Q: The target is the bacterial regulatory protein MerR.

Target sequence: MPTQKSDLIPIGEVANQLGITTRTIRYYEEIGLMGCPERLSGNTRMYGRPDILRLKFILKLKELGITLKEMQELAENFDVHNQDFATITPKLLDILDSHINKVDEKIAKLSSLRKEVVEYRARIVDILKGKTQPIQ

Starting minibinder: MSEEERRDAEYLLILGFFLGQVGFDRVKREIEERGHPHLSPEEREERRELFLEASDEQVRQMRKYFGEEIAEEVKEVFEDMHRFLYN

A model of the two together, with the target as the first chain:
């Protein structure tokens, strides 16, 4: 801990600065994505700069599509003594494959919708040309 | 470097640092409950050197992509981890 700072701030101020709720921060603690905070008189949770940076990183990872459960899964086997990302590569690839599959599902749905619109347009064109064929 | 390549590097740095913090919290709890693992002096030194080498590289990358202020905060976190693990 640096000797020159005592810049801990309470959970309410942290939540306000980050645009999230105190319940969200407490939840991250409950599921192990945040560590146990320091407590001051009155038992108030206090957060330093490293805690705030960690929260910003959780929020950034969520923005990029990583779920909280996926964050937990990636962390389960991380070797603290070896800060090398190669050890998590297989699991990260599984997560990315899952996201690709979800995107492929959305593309399939949009492709089906496109086909429906094209077919409907063709039927409307036939009606406007005076064709007597019933719409099927 | 393309914008996409820069973004990918930033993402991996954020992920790796975050995973290191979560992993350390777990190891810290284990040590507090059961004490430090029994390691030979050679094994302890090997782990210590690996940690320092990897964390120094991560601090350098954090400085490159996120600037001096974030790099110093990250460095302080690694120094605290190192002190807890290898003292």
């Amino acid at each position: 801990m640096p000797t020159q700072k005592s810049d801990l701030i309470p959970i309410g101020e942290v939540a306000n600065q980050l645009g999230i709720t105190t319940r969200t921060i407490r939840y991250y603690e409950e599921i192990g994505l945040m560590g146990c905070p320091e407590r001051l008189s009155g038992n108030t949770r206090m957060y330093g700069r490293p805690d705030i940076l960690r929260l910003k990183f959780i929020l950034k990872l969520k923005e990029l599509g990583i779920t909280l459960k996926e964050m937990q899964e990636l962390a389960e086997n991380f070797d603290v003594h070896n800060q090398d990302f190669a050890t998590i590569t297989p699991k990260l690839l599984d997560i990315l494959d899952s996201h690709i599959n979800k995107v492929d599902e959305k593309i399939a749905k949009l492709s089906s919708l496109r086909k429906e619109v094209v077919e409907y347009r063709a039927r409307i064109v036939d009606i406007l040309k005076g064709k007597t064929q019933p719409i099927q | 470097m393309s914008e996409e390549e820069r973004r990918d590097a930033e993402y991996l740095l954020i992920l790796g640092f975050f995973l290191g913090q979560v992993g350390f919290d777990r190891v810290k709890r284990e040590i507090e409950e059961r004490g430090h693992p029994h390691l030979s002096p050679e094994e302890r030194e090997e782990r210590r050197e690996l940690f320092l080498e990897a964390s120094d590289e991560q601090v350098r990358q954090m400085r490159k992509y996120f600037g001096e202020e974030i790099a110093e905060e990250v460095k302080e976190v690694f120094e605290d981890m190192h002190r807890f693990l290898y003292n």

A: All structures and effects on binding here are computed estimates, presumably reasonable but never measured.

Q: How does D25L+L50F in the binder change affinity for the target?

A: It is predicted to lower it sharply. Binder D25, in helix 1, forms a salt bridge with target R54; leucine gives that up to rest against target M34 and G35. Position 50, in helix 2, still touches target N82. The lost charge pair is a plausible cause, though the two mutations are not separated.

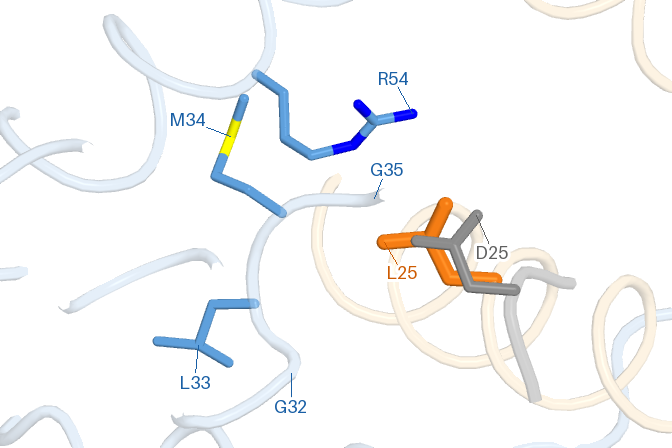
D25L near target M34, G35 and R54, with the old side chain gray, the new one orange and target residues blue. The close-ups each come from a single predicted structure, whose polar contacts are dashed; the discussion ignores those that don't recur across predictions.

Q: Assess whether L15V damages binding.

A: It does; predicted binding suffers. L15 in binder helix 1 nestles among target L61, L74, I88 and L92. The shorter valine loses L74 and only grazes the others, probably leaving this hydrophobic pocket underfilled.

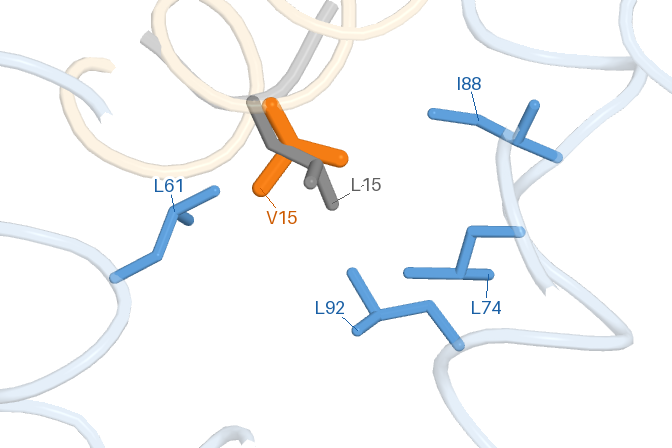
L15V beside target L61, L74, I88 and L92.

Q: After I14L+V22W, does binding go down?

A: Yes, steeply in the prediction. In helix 1, binder I14 lies against target F57 and L61, and binder V22 against target L33 and A75. The mutant cannot be placed reliably. Tryptophan may be too bulky here, but either mutation could be responsible.

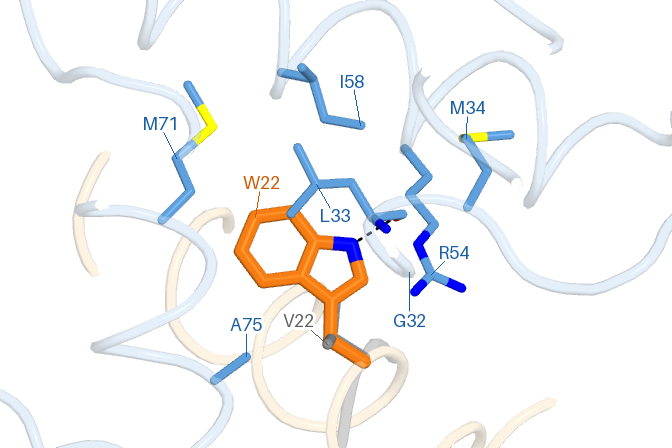
V22W with target L33, I58, M71 and A75.

Q: State whether L50E is favourable or unfavourable for binding.

A: Favourable, as modelled. The leucine leans on target N82, whereas glutamate just brushes target H81. Binder Q58 also shifts its hydrogen bond from the backbone of target Q83 to the side chain. A charged residue may suit this polar loop better than a greasy one. L50E is carried forward in the best design so far.

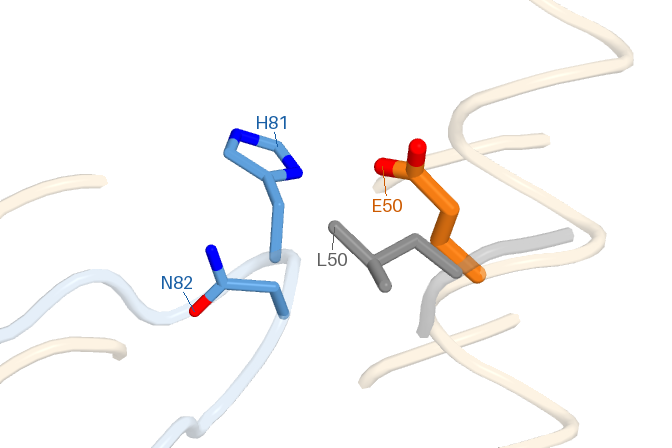
L50E beside target H81 and N82.

Q: How does adding L15E change affinity?

A: Predicted affinity falls far below that of the best design so far. Binder L15 contacts target L61, L74 and L92, and with glutamate no dependable binding mode emerges. Burying a charge among leucines is probably too costly.

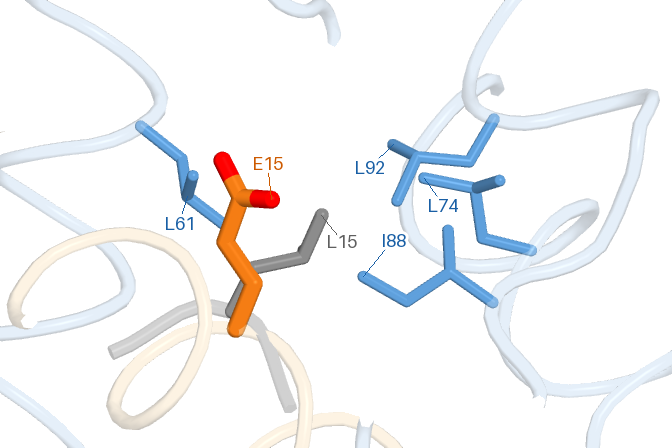
L15E with target L61, L74, I88 and L92.

Q: Assess whether R26I damages binding.

A: It does; modelled binding suffers badly. From binder helix 1, R26 donates hydrogen bonds to the backbone of target A75 and F78, where a helix gives way to a loop. Isoleucine's side chain cannot do that and finds no lasting contact, which likely explains the loss.

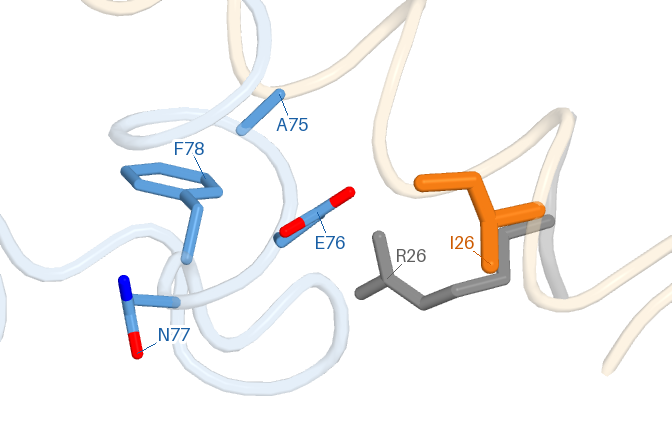
R26I near target A75, E76, N77 and F78.

Q: Does binding drop after F24Y?

A: No, it is expected to stay level. Binder F24, in helix 1, rests on target V80, which tyrosine only skims. That contact seems to matter little, and F24 stays.

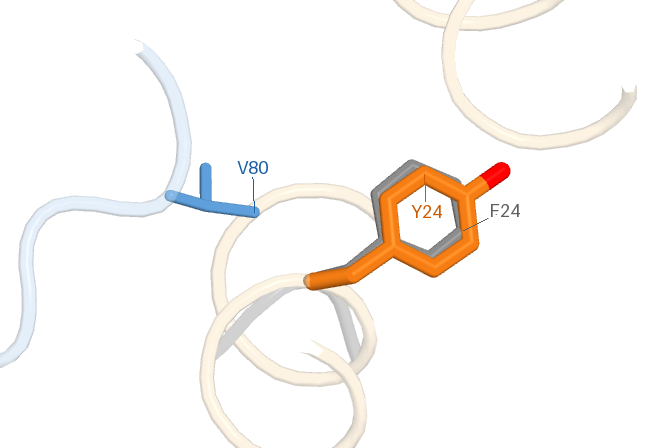
F24Y beside target V80.

Q: Is F18Y favourable or unfavourable?

A: Strongly unfavourable, by prediction. Either ring reaches from binder helix 1 to target L33, R54, I58, L61 and M71, so these contacts do not explain the drop. The added hydroxyl may be buried in a mostly nonpolar pocket without a hydrogen-bond partner.

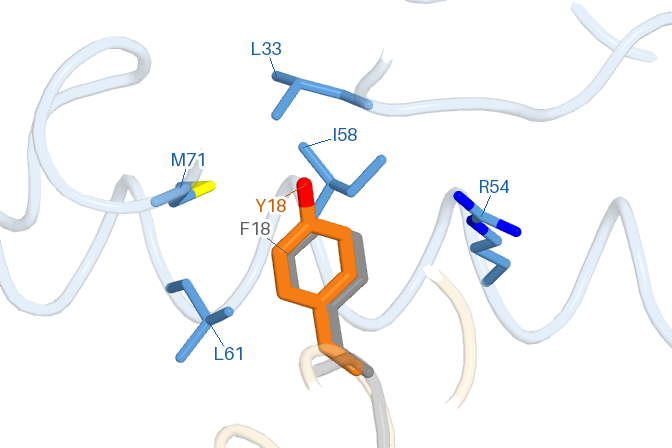
F18Y among target L33, R54, I58, L61 and M71.

Q: What does Q21W do to affinity?

A: It leaves computed affinity about the same and is not kept. Binder Q21, in helix 1, lies against target R54. Tryptophan also reaches target P50 and L53, but binder V77 loses its contact with P50, so the changes may cancel.

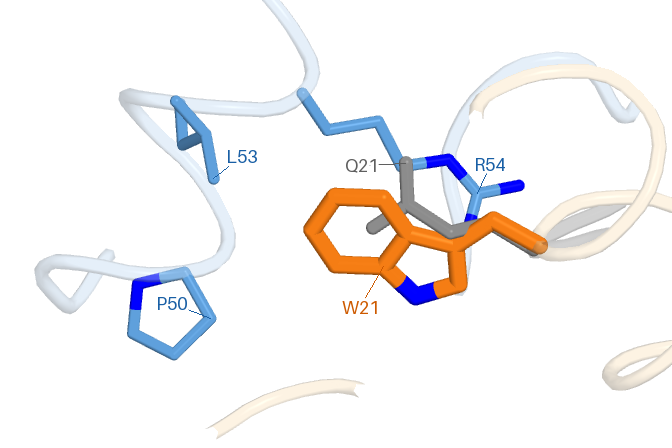
Q21W near target P50, L53 and R54.

Q: Assess whether L12F+D25Y harms binding.

A: It does; predicted binding is much weaker. At binder position 12, in helix 1, either residue only grazes target F85 and L92. Tyrosine at 25 covers target L33, M34 and G35 and hydrogen-bonds to R54, but the salt bridge is gone. A neutral hydrogen bond may be a poor substitute, though L12F could contribute.

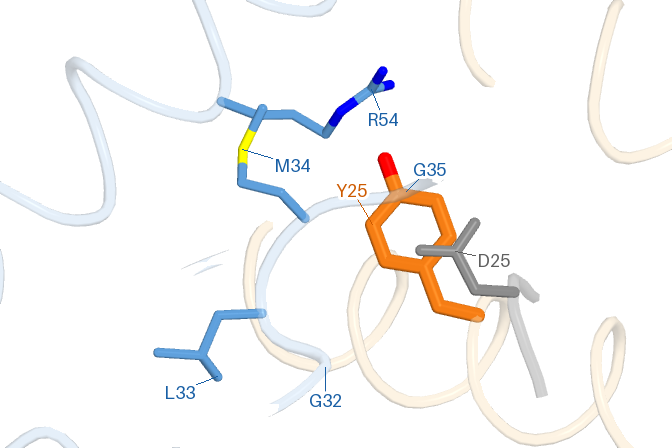
D25Y with target L33, M34, G35 and R54.

Q: After F78H in the binder, does binding go down?

A: Yes, it is predicted to. Binder F78, in helix 3, sits against target Q83, which the smaller, more polar histidine hardly reaches. The larger ring may help support that target loop.

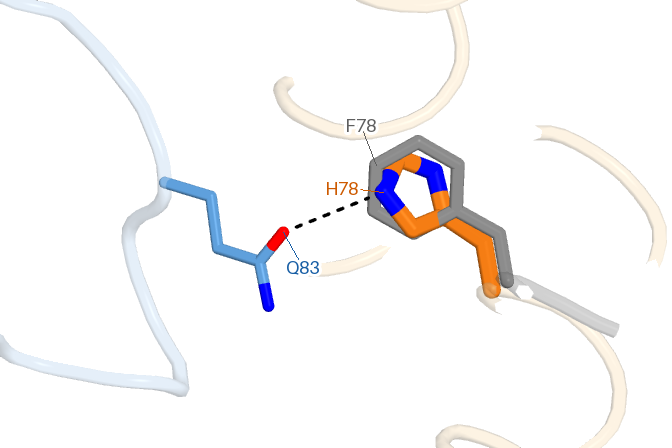
Binder F78H beside target Q83.

Q: State whether Y11F is favourable or unfavourable.

A: Favourable in the prediction, so it joins L50E in the best design so far. Binder Y11, in helix 1, touches target K60 and L64; phenylalanine instead meets L61, L64 and I66. Without the hydroxyl, the ring apparently settles further into this hydrophobic patch.

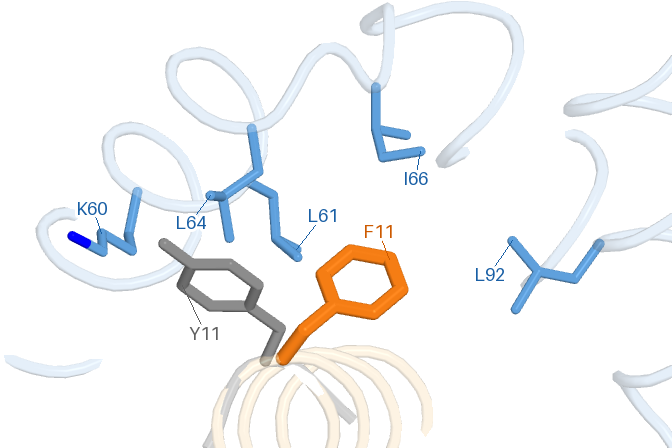
Y11F among target K60, L61, L64 and I66.

Q: How does G20A+V27E change affinity?

A: It raises predicted affinity, and both mutations are kept. In binder helix 1, G20 makes only glancing contact with target F78 and V80, as V27 does with V80. Alanine now meets target Q83, while glutamate lies along target V80 and H81 and hydrogen-bonds to H81. Alanine also tends to stabilise helices relative to glycine, so either mutation could be helping.

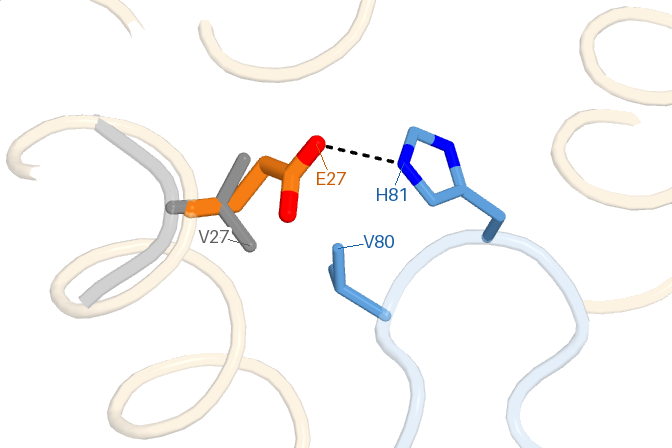
V27E beside target V80 and H81.

Q: Does G16M+G23W damage binding?

A: It does; computed binding weakens. Both glycines in binder helix 1 scarcely touch the target. Methionine reaches target F85 and I88, and tryptophan spans target F78 to H81. However, binder E27 loses its hold on target H81, and binder E50 its contact with target N82. The added bulk may displace this loop.

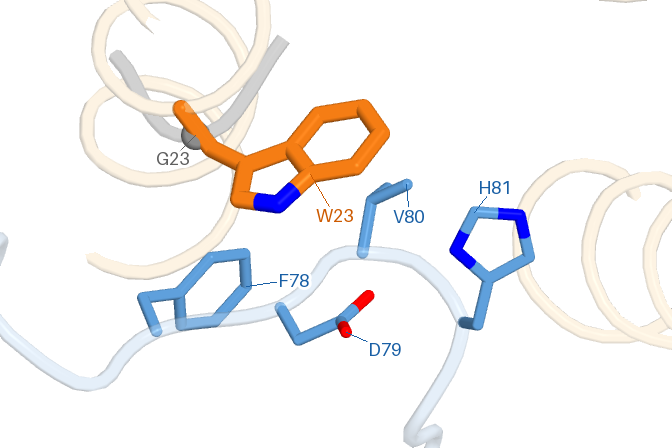
G23W along target F78, D79, V80 and H81.

Q: Does binding fall after E27A?

A: No, it stays level in the prediction, and E27 is retained. Alanine loses the hydrogen bond to target H81 and only brushes V80. That bond therefore looks dispensable, and the earlier gain may owe more to G20A or to removing the valine.

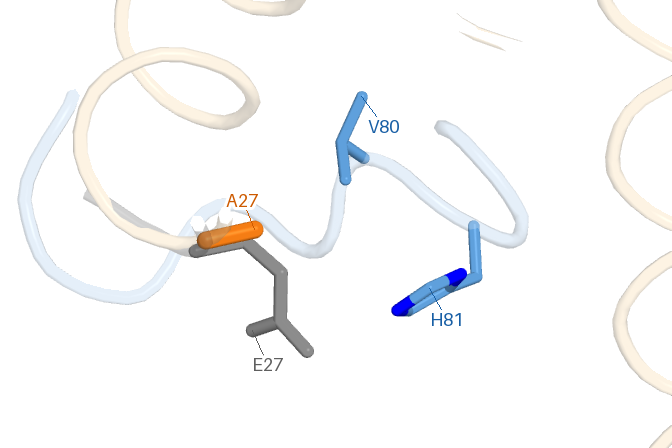
E27A near target V80 and H81.

Q: Is D25K+R47F favourable or unfavourable?

A: Very unfavourable, as modelled. Lysine touches target G35 but replaces the salt bridge with a like charge near target R54. In binder helix 2, phenylalanine at 47 still touches target H81 but lacks arginine's hydrogen bond, and binder F51 loses its backbone bond to H81. Either mutation could account for the drop.

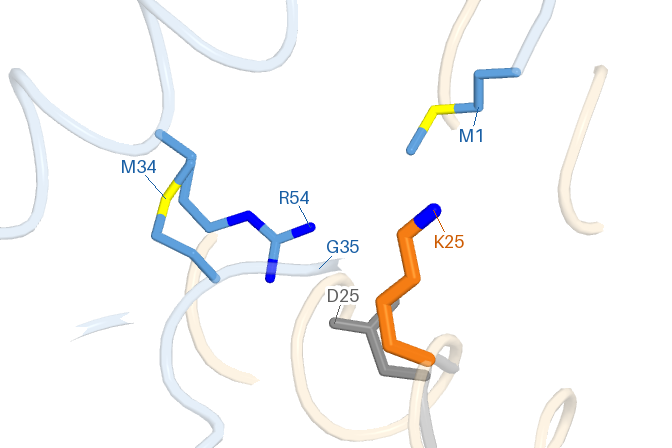
D25K with target M1, M34, G35 and R54.

Q: How does F51Y change affinity?

A: It is expected to lower it. F51, in binder helix 2, presses on target V80 and H81 and bonds to H81 backbone to backbone. Tyrosine merely skims target V80 and Q83, and binder R47 also loses its hydrogen bond to H81. The hydroxyl seems to upset a close fit.

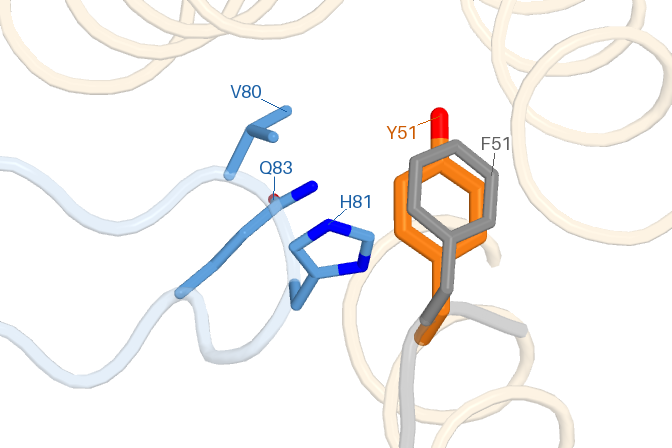
F51Y beside target V80, H81 and Q83.

Q: Assess whether I14L alone damages binding.

A: It does; predicted binding suffers greatly. Isoleucine contacts target F57, K60 and L61, while leucine keeps only F57, and binder M62 loses touch with F57. The two side chains are isomers, so the position of the branch appears to matter. This mutation could explain the I14L+V22W result without any harm from tryptophan.

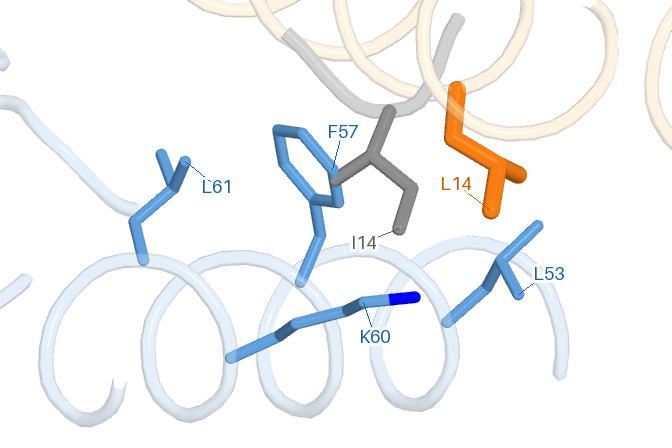
I14L near target L53, F57, K60 and L61.

Q: After Q21M, does binding go down?

A: No, modelled binding holds steady, and Q21 stays. Methionine lies against target R54 as glutamine does. Together with Q21W, this suggests a tolerant position.

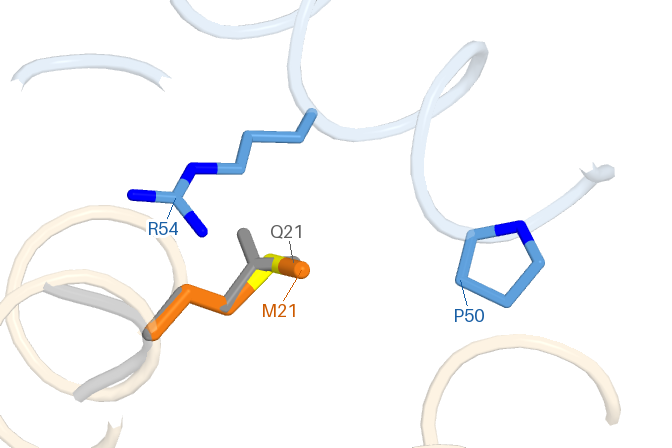
Q21M beside target P50 and R54.

Q: Which design is best overall?

A: The one carrying Y11F+G20A+V27E+L50E. It is predicted to bind far better than the start, with a confidently modelled interface.

Its sequence: MSEEERRDAEFLLILGFFLAQVGFDREKREIEERGHPHLSPEEREERREEFLEASDEQVRQMRKYFGEEIAEEVKEVFEDMHRFLYN

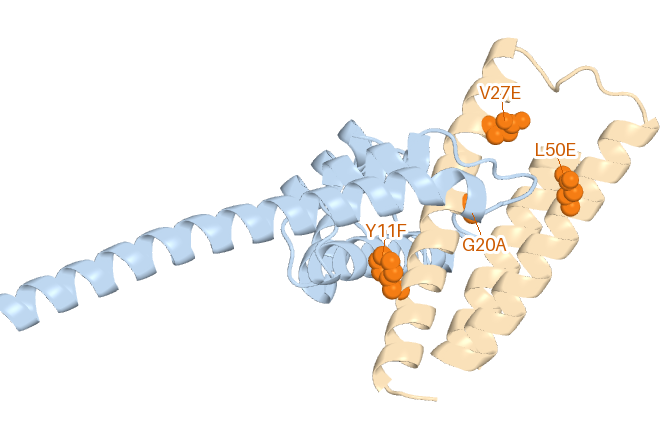
The whole final complex, with the target pale blue, the binder pale orange and side chains that differ from the start as orange spheres.

Q: What does this target want from a binder?

A: The predictions favour a closely fitted hydrophobic face on binder helix 1. That means phenylalanine at 11 and 18, isoleucine at 14 and leucine at 15, all gathered around target L61. Further along, they favour aspartate at 25 to pair with target R54, although it is only ever replaced alongside another mutation, and arginine at 26 to bond to the target backbone.

Against the target loop from V80 to Q83, they favour binder F51 and F78, glutamate at 50, and probably R47 and A20. Binder positions 21, 24 and 27 tolerate some variation.

The changes to avoid are hydroxyls on the rings at 11, 18 and 51, a shorter or charged residue at 15, leucine at 14, histidine at 78, bulk at 16 and 23 together, and loss of the polar anchors at 25 and 26. Extra contact alone does not reliably improve predicted binding.